# Fitting a minibinder to a tail terminator

The surface this binder covered on the tail terminator from Leucobacter komagatae was a stretch of strands bordered by loops and helices. Leucine, isoleucine and tyrosine side chains formed a greasy patch, with acidic and basic residues nearby and a small loop containing proline and glycine to one side.

The target sequence: MSIRAQLGADLEAALPERKFRVVPHLGAVDRLAKPLVQLEQGTVSPSPGASGLRNVGVRVHVVTHLDGITEAAEDAVDALVLEVLDALESLRYLIVGTATKEVWGDTHLSYVIETDTLTRKVQP

The starting binder, 68 residues with three helices: SEEEEELSEEEIERIMERLMANRDRVAEMFEGIVDLGDLSDEEFYRAFYDMARRFPRQFRRFVRKFSQ

Computed backbone of the complex, before any changes:
Amino acid sequence: MSIRAQLGADLEAALPERKFRVVPHLGAVDRLAKPLVQLEQGTVSPSPGASGLRNVGVRVHVVTHLDGITEAAEDAVDALVLEVLDALESLRYLIVGTATKEVWGDTHLSYVIETDTLTRKVQP
Amino acid sequence: SEEEEELSEEEIERIMERLMANRDRVAEMFEGIVDLGDLSDEEFYRAFYDMARRFPRQFRRFVRKFSQ
């Protein structure tokens, strides 16, 4: 199981039931009935600790169904992001970094959360 | 102000001392993700020191997950 798939399953289990859709890959965002969490493997670098050990950065995209900029929409997005951050923090193997506000596809209010963990090089 | 957002080298070293004292617990936190049990102490230290330097504020919160 890839780190994206594992993280996606763990994150979905840690989030409130049925409140978020979690997808372990990027994809087109057409219509949203509820917040979408998409996972992207953003970086892979060698760990100085051991041969075959790697640092993996996973970018967690919290894409909301909100498309306007009002105080109420901003507050709602911030609250959703805090729920995702709390869930990510509950995963013991994960280093949770900065959440940065973005606009997905020029229409959806969103955040990108940087996370990091360790993995092993896949052996042939 | 900026000093509160970054860890000094000395603070990182103190955090690493606590991490190494709890090495087995830290390895258990990664169970199912990566097996860290076969690393030497030096290899383990280097891996997490690198992470602490790259993500100092986040690493401080990570340390709380296994510290008493």
């Amino acid at each position: 199981m890839s780190i994206r798939a594992q993280l996606g399953a763990d994150l979905e289990a840690a989030l409130p039931e049925r409140k978020f859709r979690v997808v372990p890959h990027l994809g087109a965002v057409d219509r949203l009935a509820k917040p979408l969490v998409q996972l992207e493997q953003g970086t892979v670098s060698p760990s100085p600790g051991a041969s075959g050990l790697r640092n993996v950065g996973v970018r967690v995209h919290v894409v909301t169904h909100l498309d306007g900029i009002t105080e109420a929409a901003e507050d709602a997005v911030d609250a959703l992001v805090l729920e995702v951050l709390d869930a990510l923090e509950s995963l013991r193997y994960l280093i949770v970094g900065t959440a940065t506000k973005e606009v997905w596809g020029d229409t959806h209010l969103s955040y990108v959360i940087e996370t990091d963990t360790l993995t092993r090089k896949v052996q042939p | 102000s900026e000093e509160e957002e970054e860890l000094s080298e000395e603070e990182i070293e103190r955090i690493m001392e606590r991490l190494m004292a709890n090495r087995d617990r830290v390895a258990e936190m990664f169970e199912g993700i990566v097996d860290l049990g076969d690393l030497s102490d030096e290899e383990f230290y280097r891996a997490f020191y690198d992470m602490a330097r790259r993500f100092p504020r986040q690493f401080r919160r990570f340390v709380r997950k296994f510290s008493q």

None of these binders was made or tested; all structures and binding effects were computed. Each variant was compared with the working design, initially the starting binder, and its substitutions were carried forward only if predicted binding improved.

## The loop after the first helix

With E to D at position 3, M to Y at position 29 and I to F at position 33, the complex was predicted to be less stable. Binder E3 had made no lasting contact, but M29 had rested against target R92, and I33 against target I3, Q6 and Y93. The aromatic rings may have crowded this area, though the variant could not be placed reliably and no single substitution could be blamed.

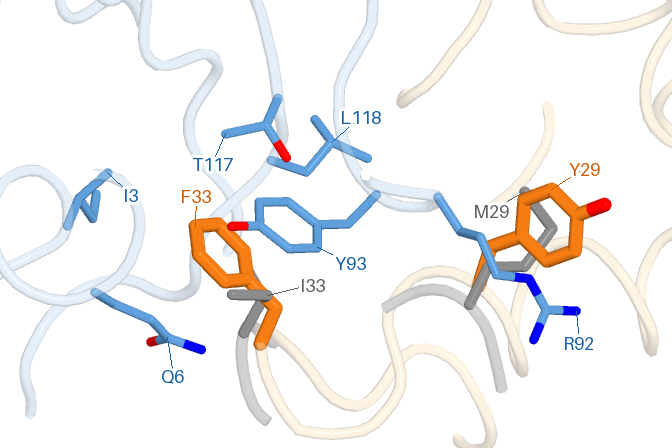
I to F at position 33 and M to Y at position 29 near target I3, Q6, R92 and Y93, with old side chains gray, new ones orange and target residues blue. In every panel, a dashed line is a polar contact in that particular model; the text counts only contacts that most of the models share.

In this binder, I to T at position 33 did not alter predicted binding. Threonine is branched like isoleucine but carries a hydroxyl. It kept the contacts with target I3 and Y93 and added hydrogen bonds to the L118 backbone and, through its own backbone, to T119. The neighboring binder G32 took over contact with target Q6. Polar gains may have offset the smaller greasy surface.

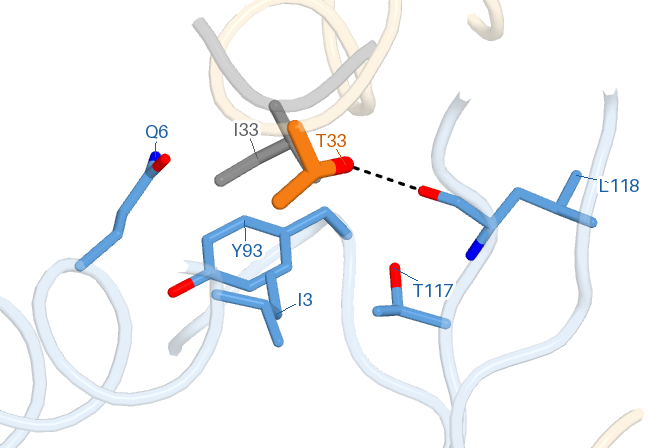
I to T at position 33, with target I3, Q6, Y93 and L118.

With V to Q at position 34, L to M at position 36 and D to S at position 38, predicted binding weakened sharply. Binder V34 had lain against target L118, T119 and R120, L36 had grazed L53 and L118, and D38 had formed a salt bridge with R120. The new arrangement was uncertain, but losing a compact nonpolar side chain and a charge pair together could explain the drop.

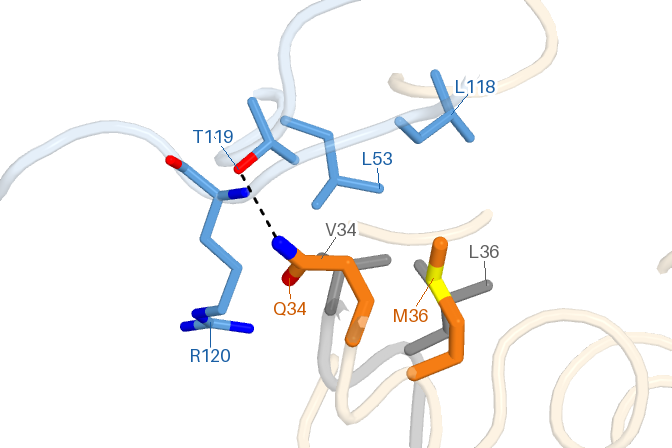
V to Q at position 34 and L to M at position 36, with target L53, L118, T119 and R120.

Given V to K at position 34, R to Y at position 46 and D to W at position 50, the binder was expected to grip the target far worse. No dependable complex emerged. Lysine brought positive charge to a position beside target L118 and R120, while bulky rings replaced binder R46 and D50 near target P48. Any of these could have disturbed the fit.

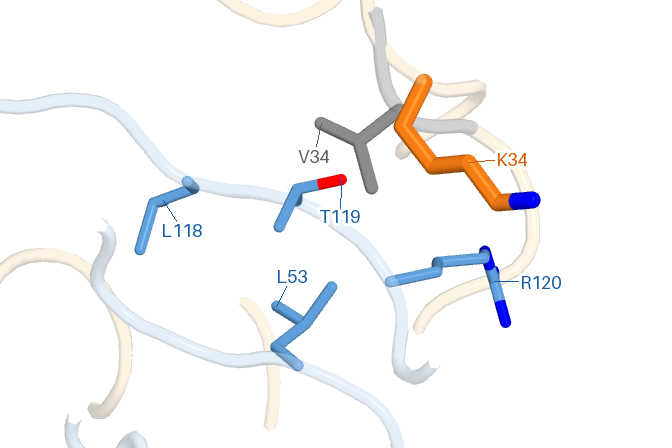
V to K at position 34, with target L53, L118, T119 and R120.

## The second helix and the turn beyond it

With D to V at position 50 alone, the modelled complex was less stable. The aspartate, in the binder's second helix, had touched target P48 and hydrogen-bonded to N55. Valine's contacts could not be established, but a branched, nonpolar side chain may have been awkward at this partly polar spot.

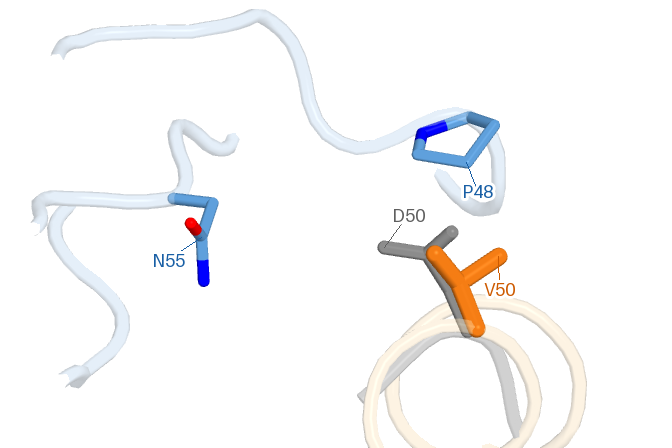
D to V at position 50, with target P48 and N55.

A to V at position 47 left predicted binding about where it was. The alanine had only brushed target S47, G49, L53 and L118. Valine made fuller contact with the last three, while binder E43 lost touch with target G49. There appeared to be room for a larger side chain, but little to gain from it.

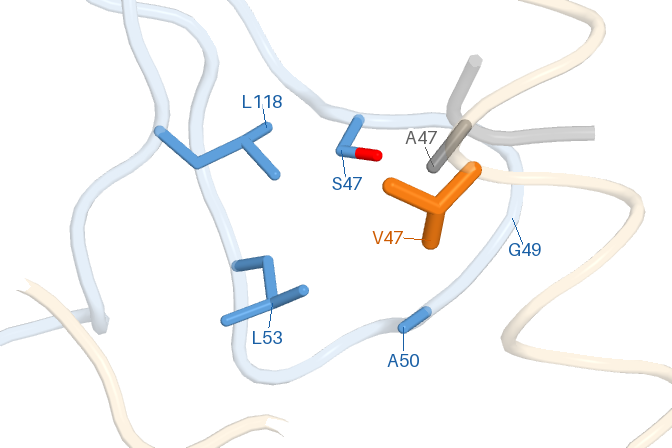
A to V at position 47, with target S47, G49, L53 and L118.

With E to P at position 2 and F to R at position 55, predicted binding improved. Binder position 2 had no steady contact before or after. In the turn following the second helix, phenylalanine had leaned on target I95 and D116; arginine kept the I95 contact and formed a salt bridge with D116. Binder R54 also settled against target N55. A long side chain with a positive tip plausibly suited these greasy and acidic neighbors, although it was not tested apart from the proline. Both substitutions entered the working design.

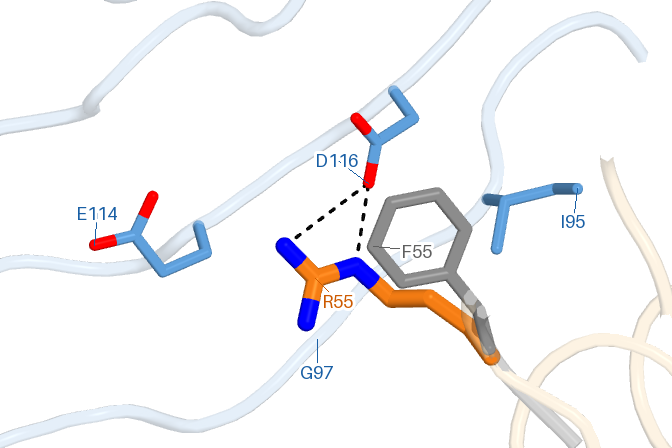
F to R at position 55, with target I95, G97, E114 and D116.

## The first loop and the third helix

With I to T at position 33 on this new background, the binder was predicted to grip the target about the same. Threonine again retained target I3 and Y93, gave up Q6 and hydrogen-bonded to the L118 backbone. The exchange seemed an even one, and isoleucine stayed.

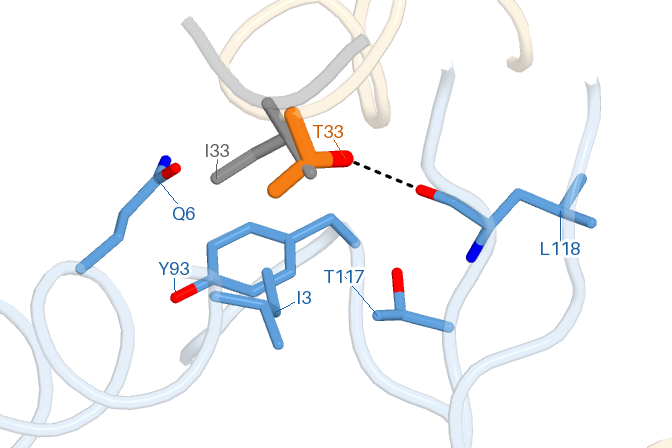
I to T at position 33, with target I3, Q6, Y93, T117 and L118.

When the binder acquired R to L at position 46, R to Q at position 54 and F to A at position 59, the computed complex became much less stable. Binder R46 had hydrogen-bonded to the backbone of target P48 and G49, and R54 to S45. F59, in the third helix, had met target I95 in the starting complex and still did so in the working design. Shortening all three may have removed too much support, though the variant's position on the target was unresolved.

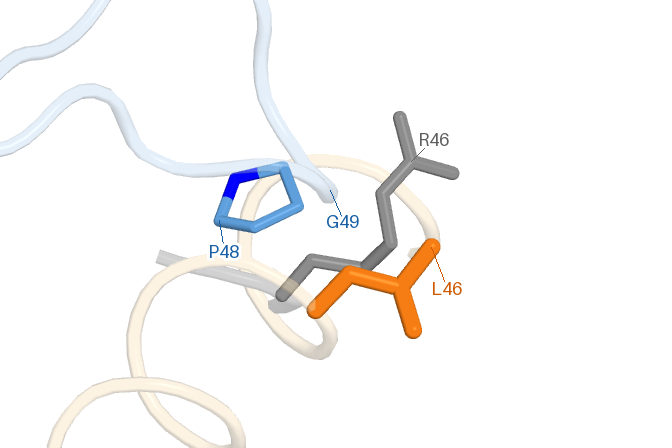
R to L at position 46, with target P48 and G49.

R to H at position 61 greatly reduced predicted binding. From the third helix, the arginine had formed a salt bridge with target E89 and a hydrogen bond to the V96 backbone. Histidine is shorter and mostly neutral, so it probably could not supply the same reach and charge. No trustworthy placement was available to confirm this.

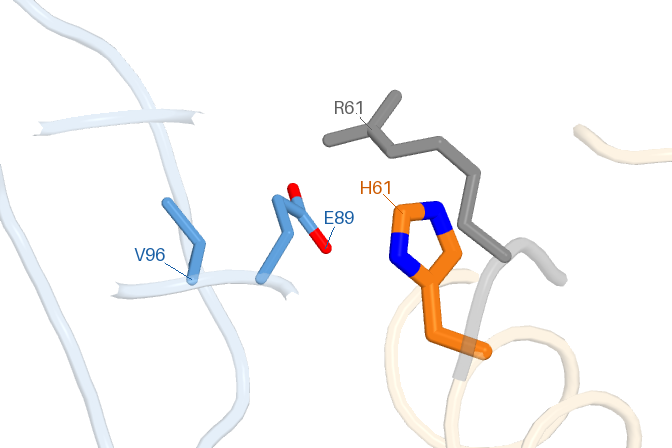
R to H at position 61, with target E89 and V96.

With R to E at position 54 and F to D at position 62, modelled binding fell steeply, and the variant's contacts were uncertain. Binder R54 had engaged target S45 and N55, while F62 had covered target I95. Reversing one charge and placing another against a hydrophobic side chain could each have been costly.

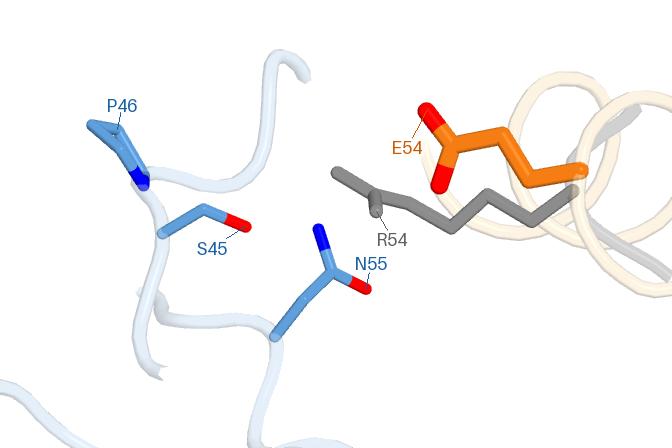
R to E at position 54, with target S45, P46 and N55 and the variant overlaid on the earlier design's pose.

With K to L at position 65, the binder was expected to hold the target far more weakly. The lysine had lain along target R92 and hydrogen-bonded to the backbone of E89, L91 and L94. An amino group suits such a cluster of carbonyl oxygens, whereas leucine's side chain cannot donate hydrogen bonds. That was the likely loss, although the new complex was poorly defined.

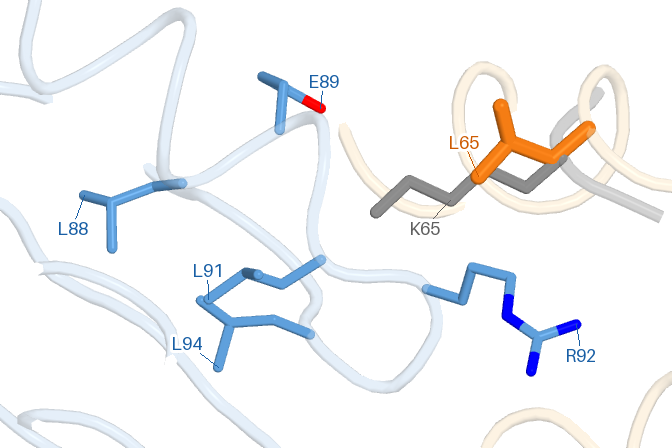
K to L at position 65, with target E89, L91, R92 and L94 and the variant overlaid on the earlier design's pose.

## Around the target's P48 loop

With M to F at position 29, E to F at position 43 and R to H at position 46, the predicted complex lost stability. Binder F29 kept the contact with target R92, and F43 met A50 and S51 instead of G49. H46 merely skimmed target P48, without arginine's hydrogen bonds to the loop backbone. Binder R54 also let go of target S45 and N55, and K65 of R92, while R55 pressed closer to D116. The lost polar contacts may have outweighed what the rings offered.

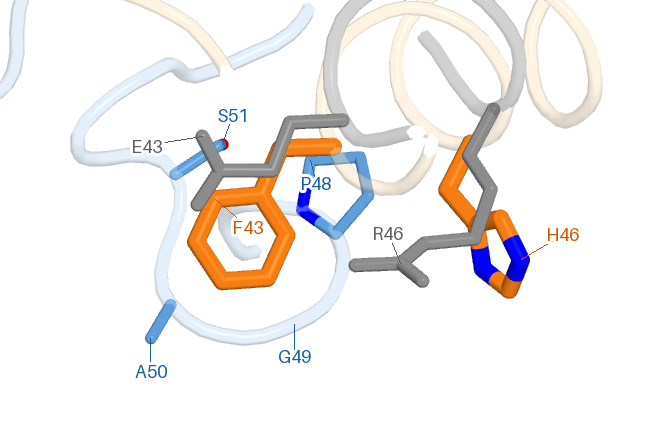
E to F at position 43 and R to H at position 46, with target P48, G49, A50 and S51.

D to S at position 50 made no real difference to predicted binding. Serine still touched target P48 but lacked the hydrogen bond to N55, and binder R54 lost its bond to target S45. Both bonds therefore looked dispensable here. Valine's earlier penalty more likely reflected its shape or nonpolar character than the missing aspartate.

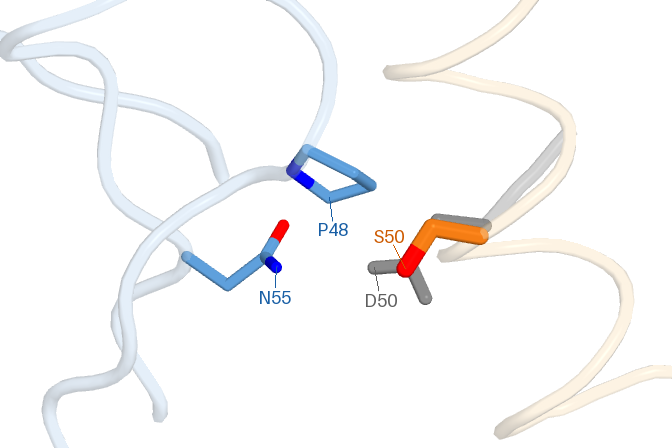
D to S at position 50, with target P48 and N55.

## Along the target's strands

With Q to V at position 58, predicted binding improved greatly. The glutamine, in the third helix, had lain over target V96 and G97; valine sat against D116 instead. Contacts changed well beyond it. Binder M29 formed a backbone-to-backbone hydrogen bond with target Y93, L36 reached L53, and R54 bonded to the P46 backbone. Meanwhile, binder M29, V34 and E43 lost their contacts with target R92, T119 and G49, respectively. Valine beside aspartate hardly explained the gain, so the shorter side chain may have let the whole binder seat differently. The substitution joined the working design.

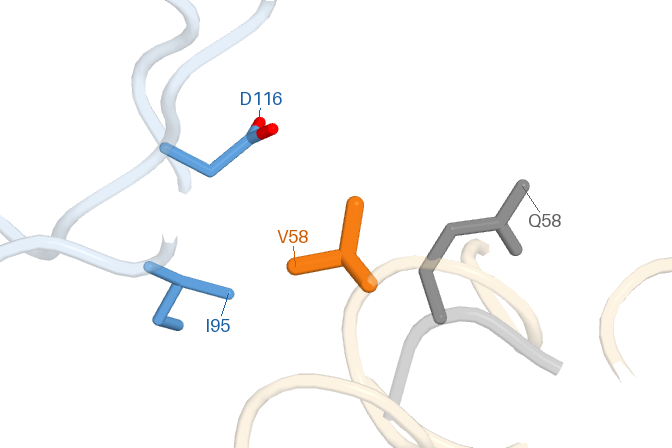
Q to V at position 58, with target I95 and D116 and the old binder overlaid on the new pose.

With L to I at position 7, E to A at position 10 and I to T at position 33, the binder was predicted to grip the target better. Binder positions 7 and 10 had no lasting target contact in either form. T33 left target I3 and Q6, stayed against Y93, and hydrogen-bonded to T117 and the L118 backbone. Binder F30 gained contact with target I95, G32 with Q6 and V34 with T119, while the recent L36 and R54 contacts disappeared. Threonine may have suited the adjusted seating, but it had been neutral twice alone, and the other substitutions could have acted through the binder's fold. All three were carried forward.

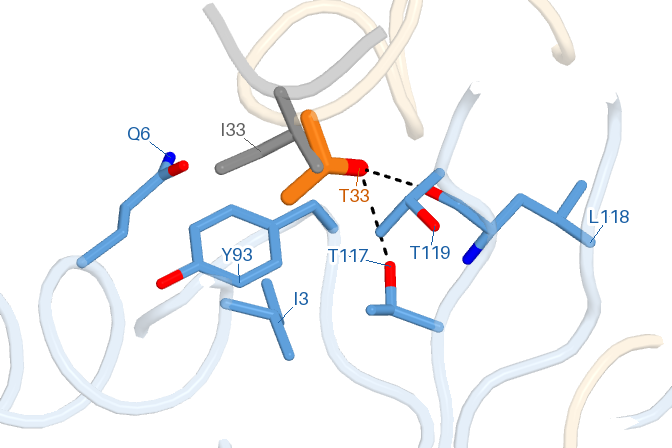
I to T at position 33, with target I3, Q6, Y93, T117, L118 and T119.

With M to E at position 51 and K to E at position 65, the complex was expected to be far less stable, and no convincing arrangement was found. Binder M51 had rested on target L118, an unwelcoming neighbor for a charge. Glutamate at position 65 would have faced the backbone oxygens that lysine had bonded to. Either mismatch could have accounted for the loss.

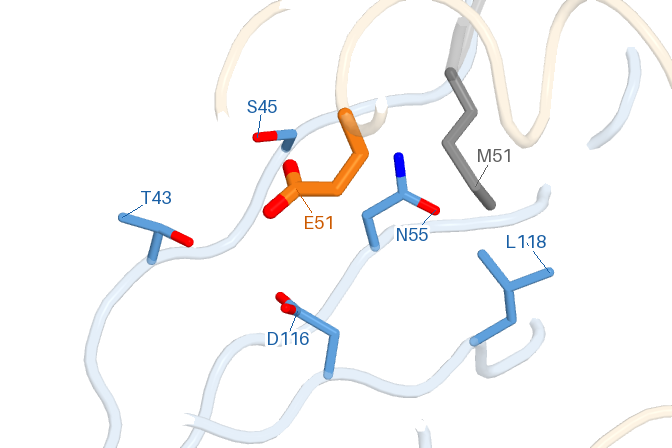
M to E at position 51, with target T43, S45, N55, D116 and L118.

## The whole interface

The best design combined E to P at position 2, L to I at position 7, E to A at position 10, I to T at position 33, F to R at position 55 and Q to V at position 58. It was predicted to bind far better than the starting binder, with a confidently modelled interface.

Its sequence: SPEEEEISEAEIERIMERLMANRDRVAEMFEGTVDLGDLSDEEFYRAFYDMARRRPRVFRRFVRKFSQ

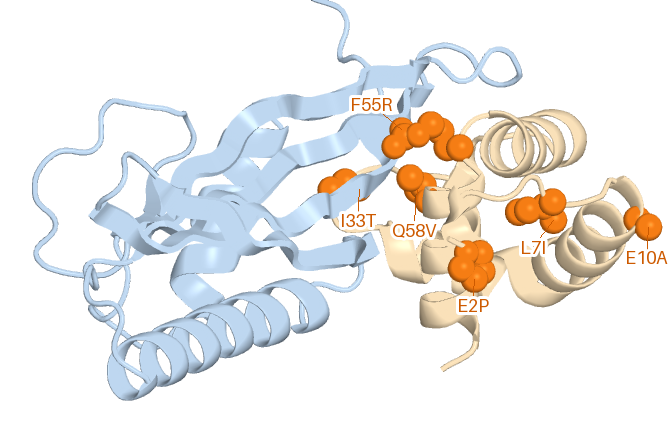
The whole final complex, with the target pale blue, the binder pale orange and side chains that differ from the start as orange spheres.

The predictions favored a nonpolar center, with binder F30, V34, F48, M51 and F62 covering the patch formed by target Y93, I95 and L118. Around it they favored long, positive side chains: binder K65 at the backbone of target E89, L91 and L94, R55 at D116, and R61, which ended up sharing target E114 with R57. A compact valine at binder position 58 gave the clearest gain from a single substitution. Position 33 accepted isoleucine or threonine, and position 50 a small polar residue.

The clearest things to avoid, by these predictions, were histidine at binder position 61, leucine at 65 and valine at 50. Polar or charged replacements at 34, 51 and 62, and removal of the arginines at 46 and 54, were also disfavored, though only ever in combination with other substitutions.